# A nanobody interface with UDP-N-acetylglucosamine kinase

The target was UDP-N-acetylglucosamine kinase from Clostridia.

Target sequence: MKRYTVIAGINGVGKSSLRGVLEGQGILLGHVIDADMIAREHHNDPISAGKQAIKEINECLKRDISFTQETTLAGRRIEQTMKQAKKQGYSISLFYVGISSMEESIIRIANRVRKGGHNIPTEDVLRRYKGRFEAFKRVVSYCDEITFYDNENGFVKVAELVNGIFRYTNGYRPAWLTELKTVVGWQEGKE

Starting nanobody, numbered sequentially along the chain: EVQLVESGGGLVQPGGSLRLSCAASGFSFRYSSYIGWVRRAPGKGEELVARIESMLSATYYADSVKGRFTISADISKNTAYLQMNSLRVEDTAVYYCAREQRRINRPPTFEIWGQGTLVTVSS

Modelled complex:
Amino acid sequence: MKRYTVIAGINGVGKSSLRGVLEGQGILLGHVIDADMIAREHHNDPISAGKQAIKEINECLKRDISFTQETTLAGRRIEQTMKQAKKQGYSISLFYVGISSMEESIIRIANRVRKGGHNIPTEDVLRRYKGRFEAFKRVVSYCDEITFYDNENGFVKVAELVNGIFRYTNGYRPAWLTELKTVVGWQEGKE
Amino acid sequence: EVQLVESGGGLVQPGGSLRLSCAASGFSFRYSSYIGWVRRAPGKGEELVARIESMLSATYYADSVKGRFTISADISKNTAYLQMNSLRVEDTAVYYCAREQRRINRPPTFEIWGQGTLVTVSS
């Protein structure tokens, strides 16, 4: 079975570390499209690195090769890739990573901005935080499965979404996951 | 509760037609789902006859039914259909609707099954 694996989360949550954990569990990731390595090979030129990443994705799709992409889910390209992969019969697995303390800090900063606090973060931080909910909404229906991890103190699987049915897999309920579930509007499976 | 309910089976003469329906509840075809029709004939194992991906309507057909059977899905009714034309005696079987589960750590498997509907093709 050919696979498109997506490892997602905001920068700094440990996407590449989760990739290593998955490989250590014997999960076959196929060709890994590592944006940081591509950027270094392209002298940190984001336009050239972006073109190379797209080229590698398109080559994998052309050859029916399993591949893995790490992403923040920003932009519309990820949805386009998921649609094409789905049309070609790829299974799509998404692994989403959050860190409770990091997400909590972003929420506190956003609340202070709304109240006119003295230490106002850039609107870019708040916009990126809210934008990840919208980006997630655009892709969720294409995924055959989604697995949610928290990485506060090592990776803990906290939930999964399979064919539109959300289920907690742990008693630990990080606030970022509860908010994401509410914003996306999932209902827990009845079992 | 996740359920699949088949209907439309029956007795038909060779060369005839039947349309099977598979109504789904407890999940939505708006999320990518793989719905298949699997048949079991007396003394034979399982055969995947057709499969459809619910969002983009990508299809698979067994060689034994290509050109005679057509699978479709209606998202608004949350129902998959199997149109069976030019039926032959060897198409006689219990037909099950099933949802294929796709997980990264195992091969795809059919994990949610309907109760089956009998199709008998005879003179």

All structures were computed rather than measured, and every verdict on binding is a prediction drawn from a modelled interface.

## Across the three binding loops

Trial 1, S33N+R99K+R106Y, gave a far poorer predicted binder. In the parent sequence, R99 of CDR3 had rested against target N163, R106 had grazed target R3, and S33 of CDR1 had lacked a steady partner. The variant could not be placed reliably on the target, so no particular swap could be blamed.

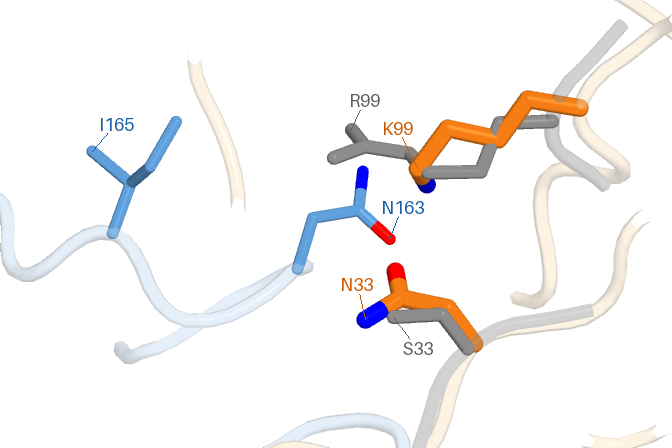
R99K and S33N near target N163 and I165, with old side chains in gray, new ones in orange and target residues in blue. Each close-up shows one of several predicted models, with close polar atoms joined by dashes; only those that persist from model to model count as bonds in the text.

With S32E+R102T+R103K in trial 2, the modelled interface deteriorated sharply. Binder S32 had hydrogen-bonded to target K86 and S141, R102 had lain against target M1 and D144, and R103 had formed salt bridges with target E145 and E160. No dependable pose remained. Adding a carboxylate and removing an arginine may have suited this acidic stretch badly.

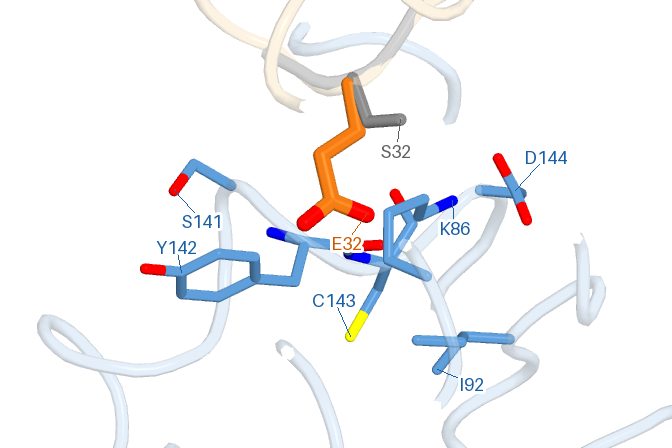
S32E, laid onto the parent's pose, among target K86, S141, Y142 and D144.

Trial 3 combined Y31F+M55P+Q101D, and predicted binding was greatly reduced. Binder Y31 had contacted target V140, S141 and G164, while M55 had covered target S141 and Y142. Proline could have distorted CDR2, but the variant's position was too uncertain to tell.

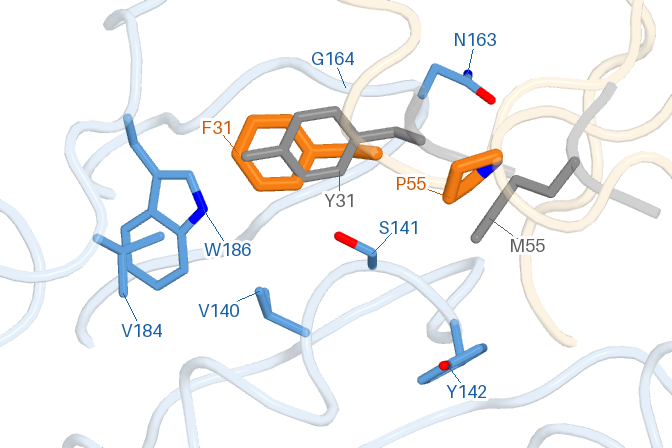
Y31F and M55P beside target V140, S141, Y142 and G164.

R30Y+Q101D+R103K, in trial 4, was also a much poorer predicted binder. Of the binder residues replaced, only R103 had been closely engaged. Lysine kept its charge but lacked arginine's reach and broad hydrogen-bonding head. That was one possible cause, although no convincing complex emerged to support it.

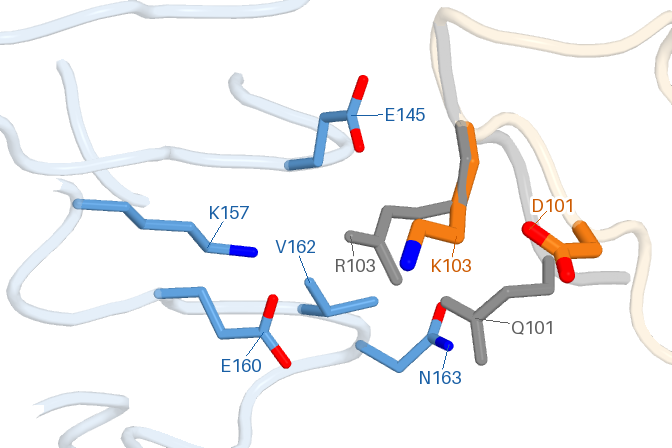
R103K and Q101D with target E145, E160, V162 and N163.

## CDR1 and CDR2 against the target's helices

Trial 5 made the single CDR2 swap L56V, and predicted binding was improved. Valine lay against the target's helical K86 and K87, as leucine had. Elsewhere, binder Y34 gained packing and a hydrogen bond with target D144, while Y31 lost its packing against target S141. The shorter side chain may have let the neighbouring surface settle differently. This variant became the parent sequence.

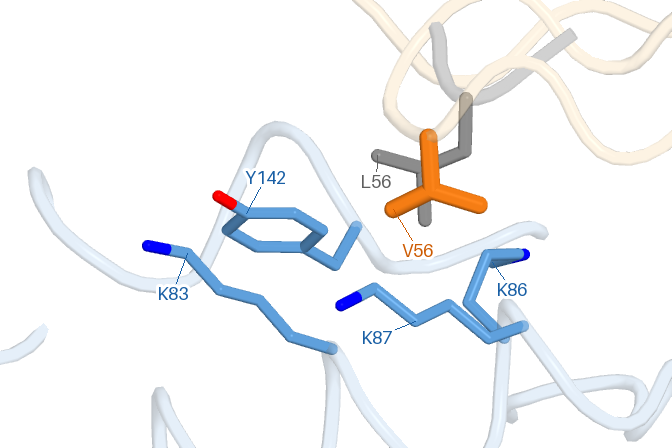
L56V against target K83, K86, K87 and Y142.

In trial 6, Y31V+Y34M+Q101Y, the modelled interface deteriorated severely. Binder Y31 had contacted target V140 and G164 and hydrogen-bonded to W186, whereas valine hardly reached the surface. Methionine at 34 lost the hydrogen bonds to target K86 and D144, and position 101 stayed marginal. Removing the CDR1 tyrosines probably explained the decline, though their shares could not be separated.

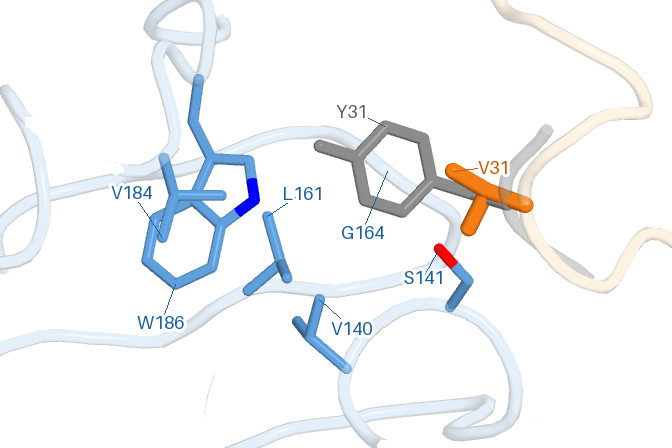
Y31V facing target V140, S141, G164 and W186.

Trial 7, Y31F+Q101T+I104V, produced a better predicted binder. F31 kept an aromatic ring against target V140, S141 and W186. T101 packed and hydrogen-bonded with target N163, which glutamine had only brushed. V104 retained contact with target R3, I27 and F95 and the backbone hydrogen bond to E145. New hydrogen bonds also joined binder S32, R99 and N105 to target D144, N163 and the G26 backbone, respectively. No swap could be credited alone, and all three were carried forward.

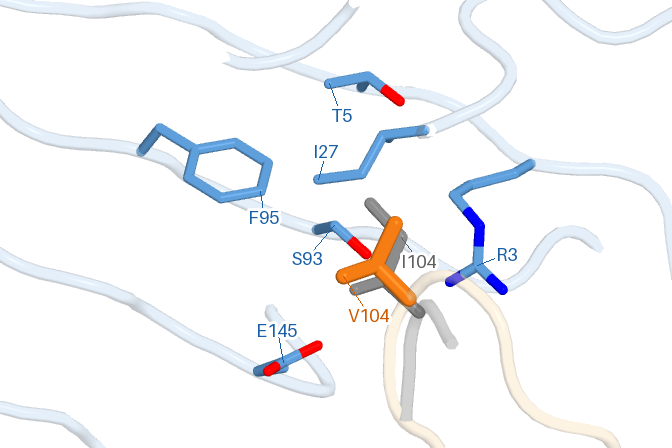
I104V among target R3, I27, S93, F95 and E145.

After M55V in trial 8, predicted binding was essentially unchanged. Valine covered target S141 and Y142 just as methionine had, suggesting that a long side chain was unnecessary there. Binder R30 gained a hydrogen bond to the backbone of target V184 without evident benefit, and the parent sequence kept M55.

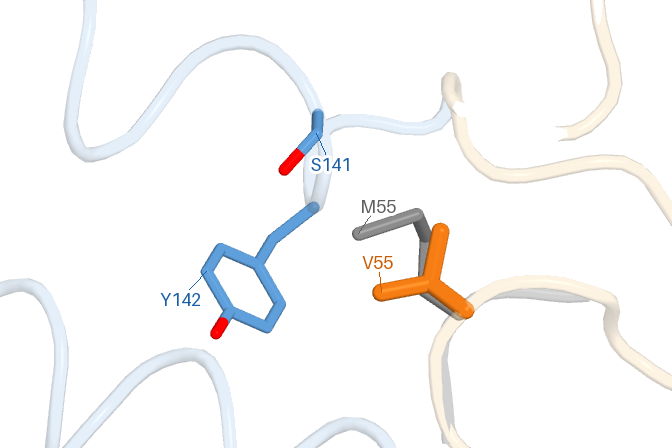
M55V next to target S141 and Y142.

## CDR3 along the target's strands

Trial 9 introduced R103N+V104F+I112T, and predicted binding was reduced. N103 lost the salt bridge to target E160 and only skimmed E145 and V162. T112 gave up contact with target N163, and binder T101 lost its hydrogen bond there. F104 spread onto target S93 and E145, but this wider footprint apparently did not offset the losses.

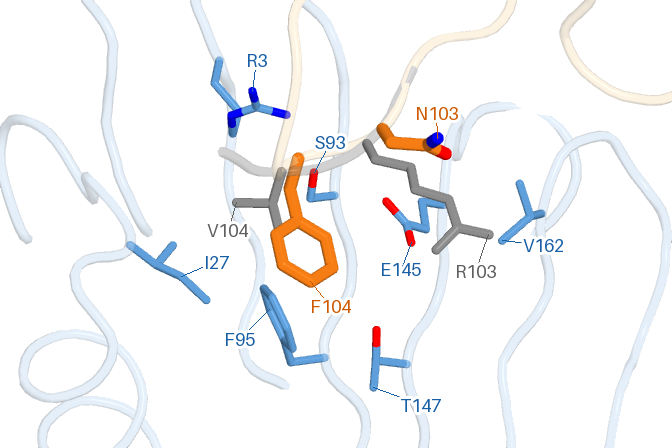
V104F and R103N with target R3, I27, F95, E145 and V162.

R103Y alone, in trial 10, made a far poorer predicted binder. Tyrosine preserved the backbone hydrogen bond to target R3 but lost the E160 salt bridge and the packing against E145 and V162. Binder N105 also let go of target G26 and I27. A rigid, neutral ring seemed ill suited to a site where a flexible cation had reached a carboxylate.

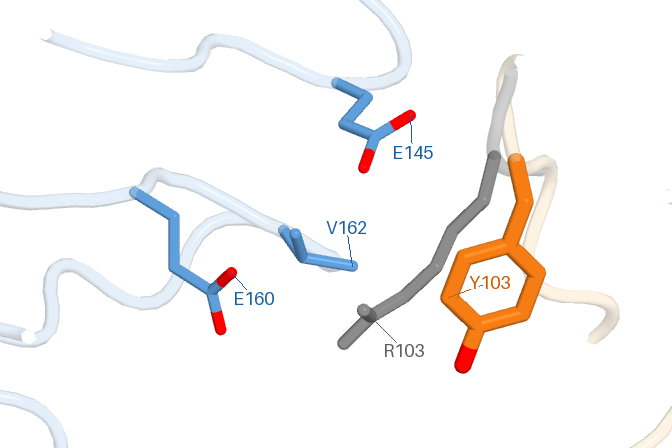
R103Y opposite target E145, E160 and V162.

Trial 11 tested R103Q, and the modelled interface deteriorated, though less than with tyrosine. Glutamine still lay along target E145 and V162 and kept the backbone bond to R3. The E160 salt bridge was gone, as was the bond from binder N105 to target G26. Because the packing at 103 survived, the result suggested that arginine's charged head mattered in its own right.

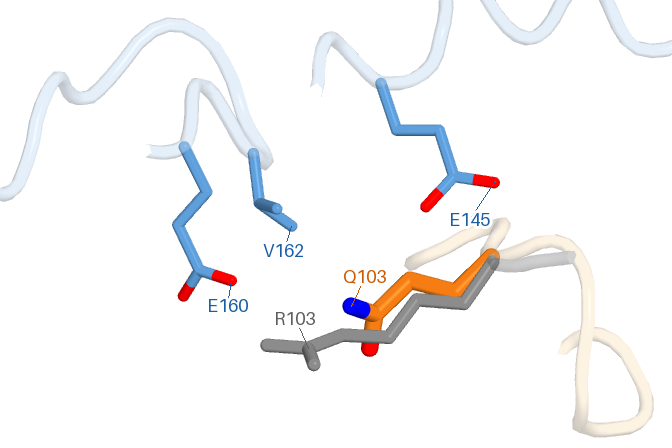
R103Q beside target E145, E160 and V162.

With F27I+R103Y+R106A in trial 12, predicted binding was strongly reduced. Binder F27 and R106 had been peripheral. Y103 reached target V162 but made no salt bridge, binder S32 lost its bond to target D144, and N105 detached from target G26 and I27. R103Y had caused a large decline unaided, and the accompanying swaps did not rescue it.

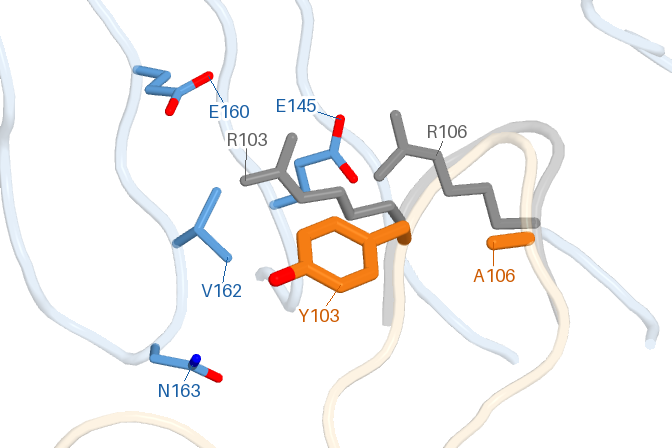
R103Y and R106A with target E145, E160, V162 and N163.

Trial 13, E53L+R99Y+N105Q, yielded a much poorer predicted binder. Binder E53 had leaned on target K86, R99 had hydrogen-bonded to target N163, and N105 had engaged target G26 and I27. These polar side chains may have needed their particular charge or length, but without a trustworthy pose the cause stayed unresolved.

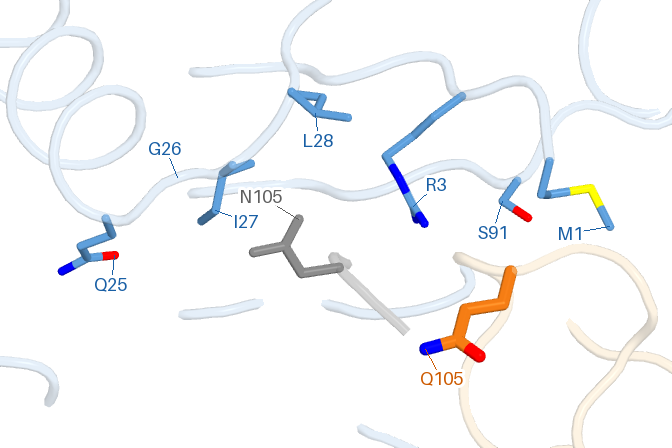
N105Q, laid onto the parent's pose, near target R3, G26 and I27.

In trial 14, the binder swaps G26Y+R30S+V104Q reduced predicted binding. Y26 stayed at the rim, and S30 kept the backbone hydrogen bond to target S141. Q104 gained a hydrogen bond to target S93 but lost contact with F95, while binder S32 and N105 lost their bonds to target D144 and G26. An amide was plausibly a worse match than valine for this partly hydrophobic patch, although that swap was not isolated.

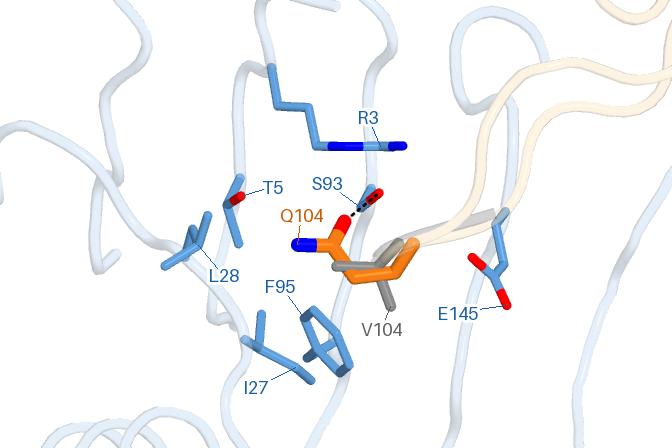
V104Q among target R3, I27, S93, F95 and E145.

## The central contacts and their flanks

Trial 15 brought together S32L+R103N+V104Y, and the modelled interface deteriorated drastically. Binder S32 had hydrogen-bonded to target K86 and D144, a role unavailable to a leucine side chain. Asparagine removed the charge that had paired with target E160, and tyrosine added bulk where valine had met target I27 and F95. Any of these might have contributed, as the variant found no reliable placement.

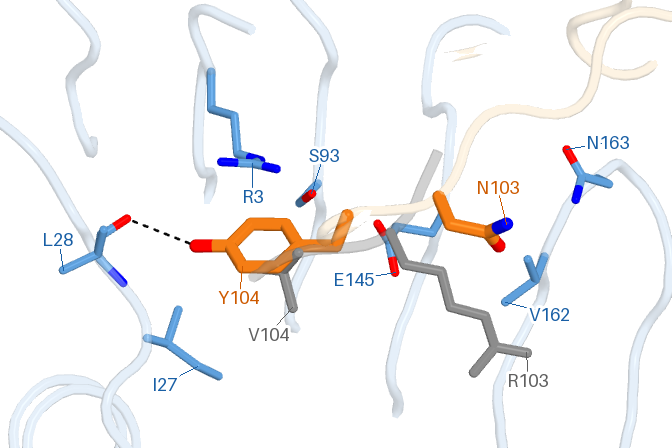
V104Y and R103N with target R3, I27, S93, E145 and V162.

F31Y+M55V+E111D, in trial 16, gave a better predicted binder. The restored Y31 lay against target V140, G164 and W186, V55 covered target S141 and Y142, and D111 remained at the fringe near target N163. Binder V56 and A58 gained packing with target Y142 and K87, respectively. Against that, binder R30 and R99 lost hydrogen bonds and T101 lost some packing. Closer seating of CDR2 may have helped, but M55V alone had been neutral, so the gain could be assigned only to the set, which entered the parent sequence.

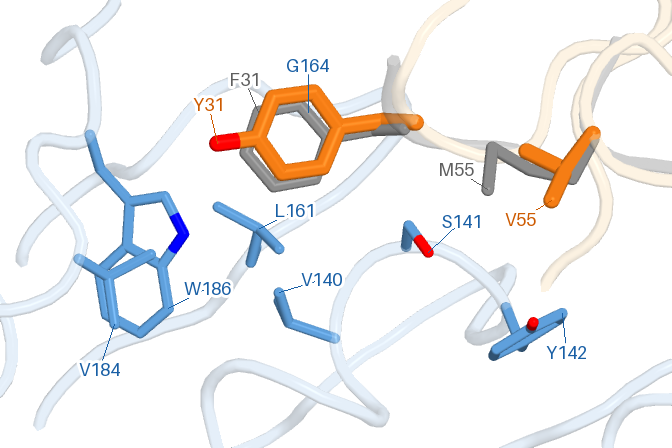
F31Y and M55V against target V140, S141, Y142, G164 and W186.

Trial 17 applied R103Y to this new parent sequence, and predicted binding was greatly reduced. Arginine had formed salt bridges with target E145 and E160, despite the like charge of target K157 nearby. Tyrosine kept only the backbone bond to target R3 and contact with V162, again pointing to the value of charge pairing.

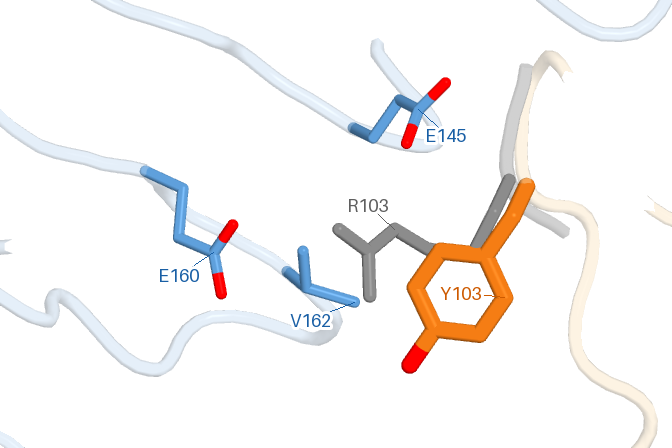
R103Y facing target E145, E160 and V162.

## The interface as a whole

The best design came from trial 16 and was a far better predicted binder than the start, from which it differed by M55V+L56V+Q101T+I104V+E111D.

Final sequence: EVQLVESGGGLVQPGGSLRLSCAASGFSFRYSSYIGWVRRAPGKGEELVARIESVVSATYYADSVKGRFTISADISKNTAYLQMNSLRVEDTAVYYCARETRRVNRPPTFDIWGQGTLVTVSS

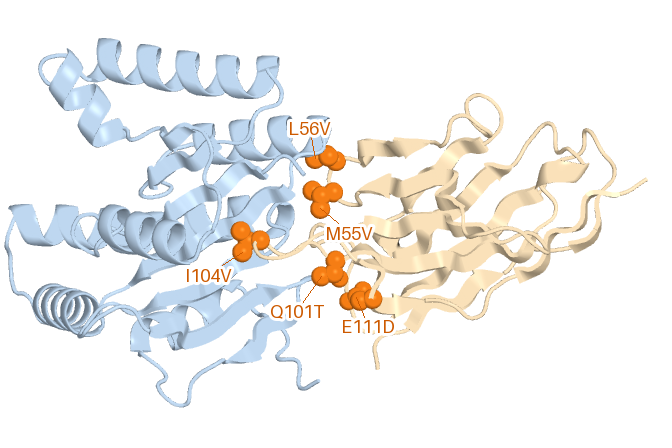
The final complex, with the target in pale blue, the binder in pale orange and side chains that differ from the start as orange spheres.

The predictions most clearly favored arginine at binder position 103, stretched across target V162 toward E145 and E160. Glutamine and tyrosine were each poorer alone, while lysine and asparagine appeared only in poorer combinations. At 104, the favored designs held a compact hydrophobic side chain against target I27 and F95, with the backbone bonded to target E145. Threonine at 101 supplied a short polar partner for target N163.

In CDR1, the favored pattern was an aromatic ring at 31, with serine at 32 and tyrosine at 34 hydrogen-bonding to target K86 and D144. In CDR2, valine was preferred to leucine at 56 and was sufficient at 55.

Above all, the predictions argued against neutral replacements at 103. On the weaker evidence of combined swaps, they also disfavored aromatic or polar side chains at 104, larger ones at 32, proline at 55, and loss of the rings at 31 and 34 or the arginine at 99.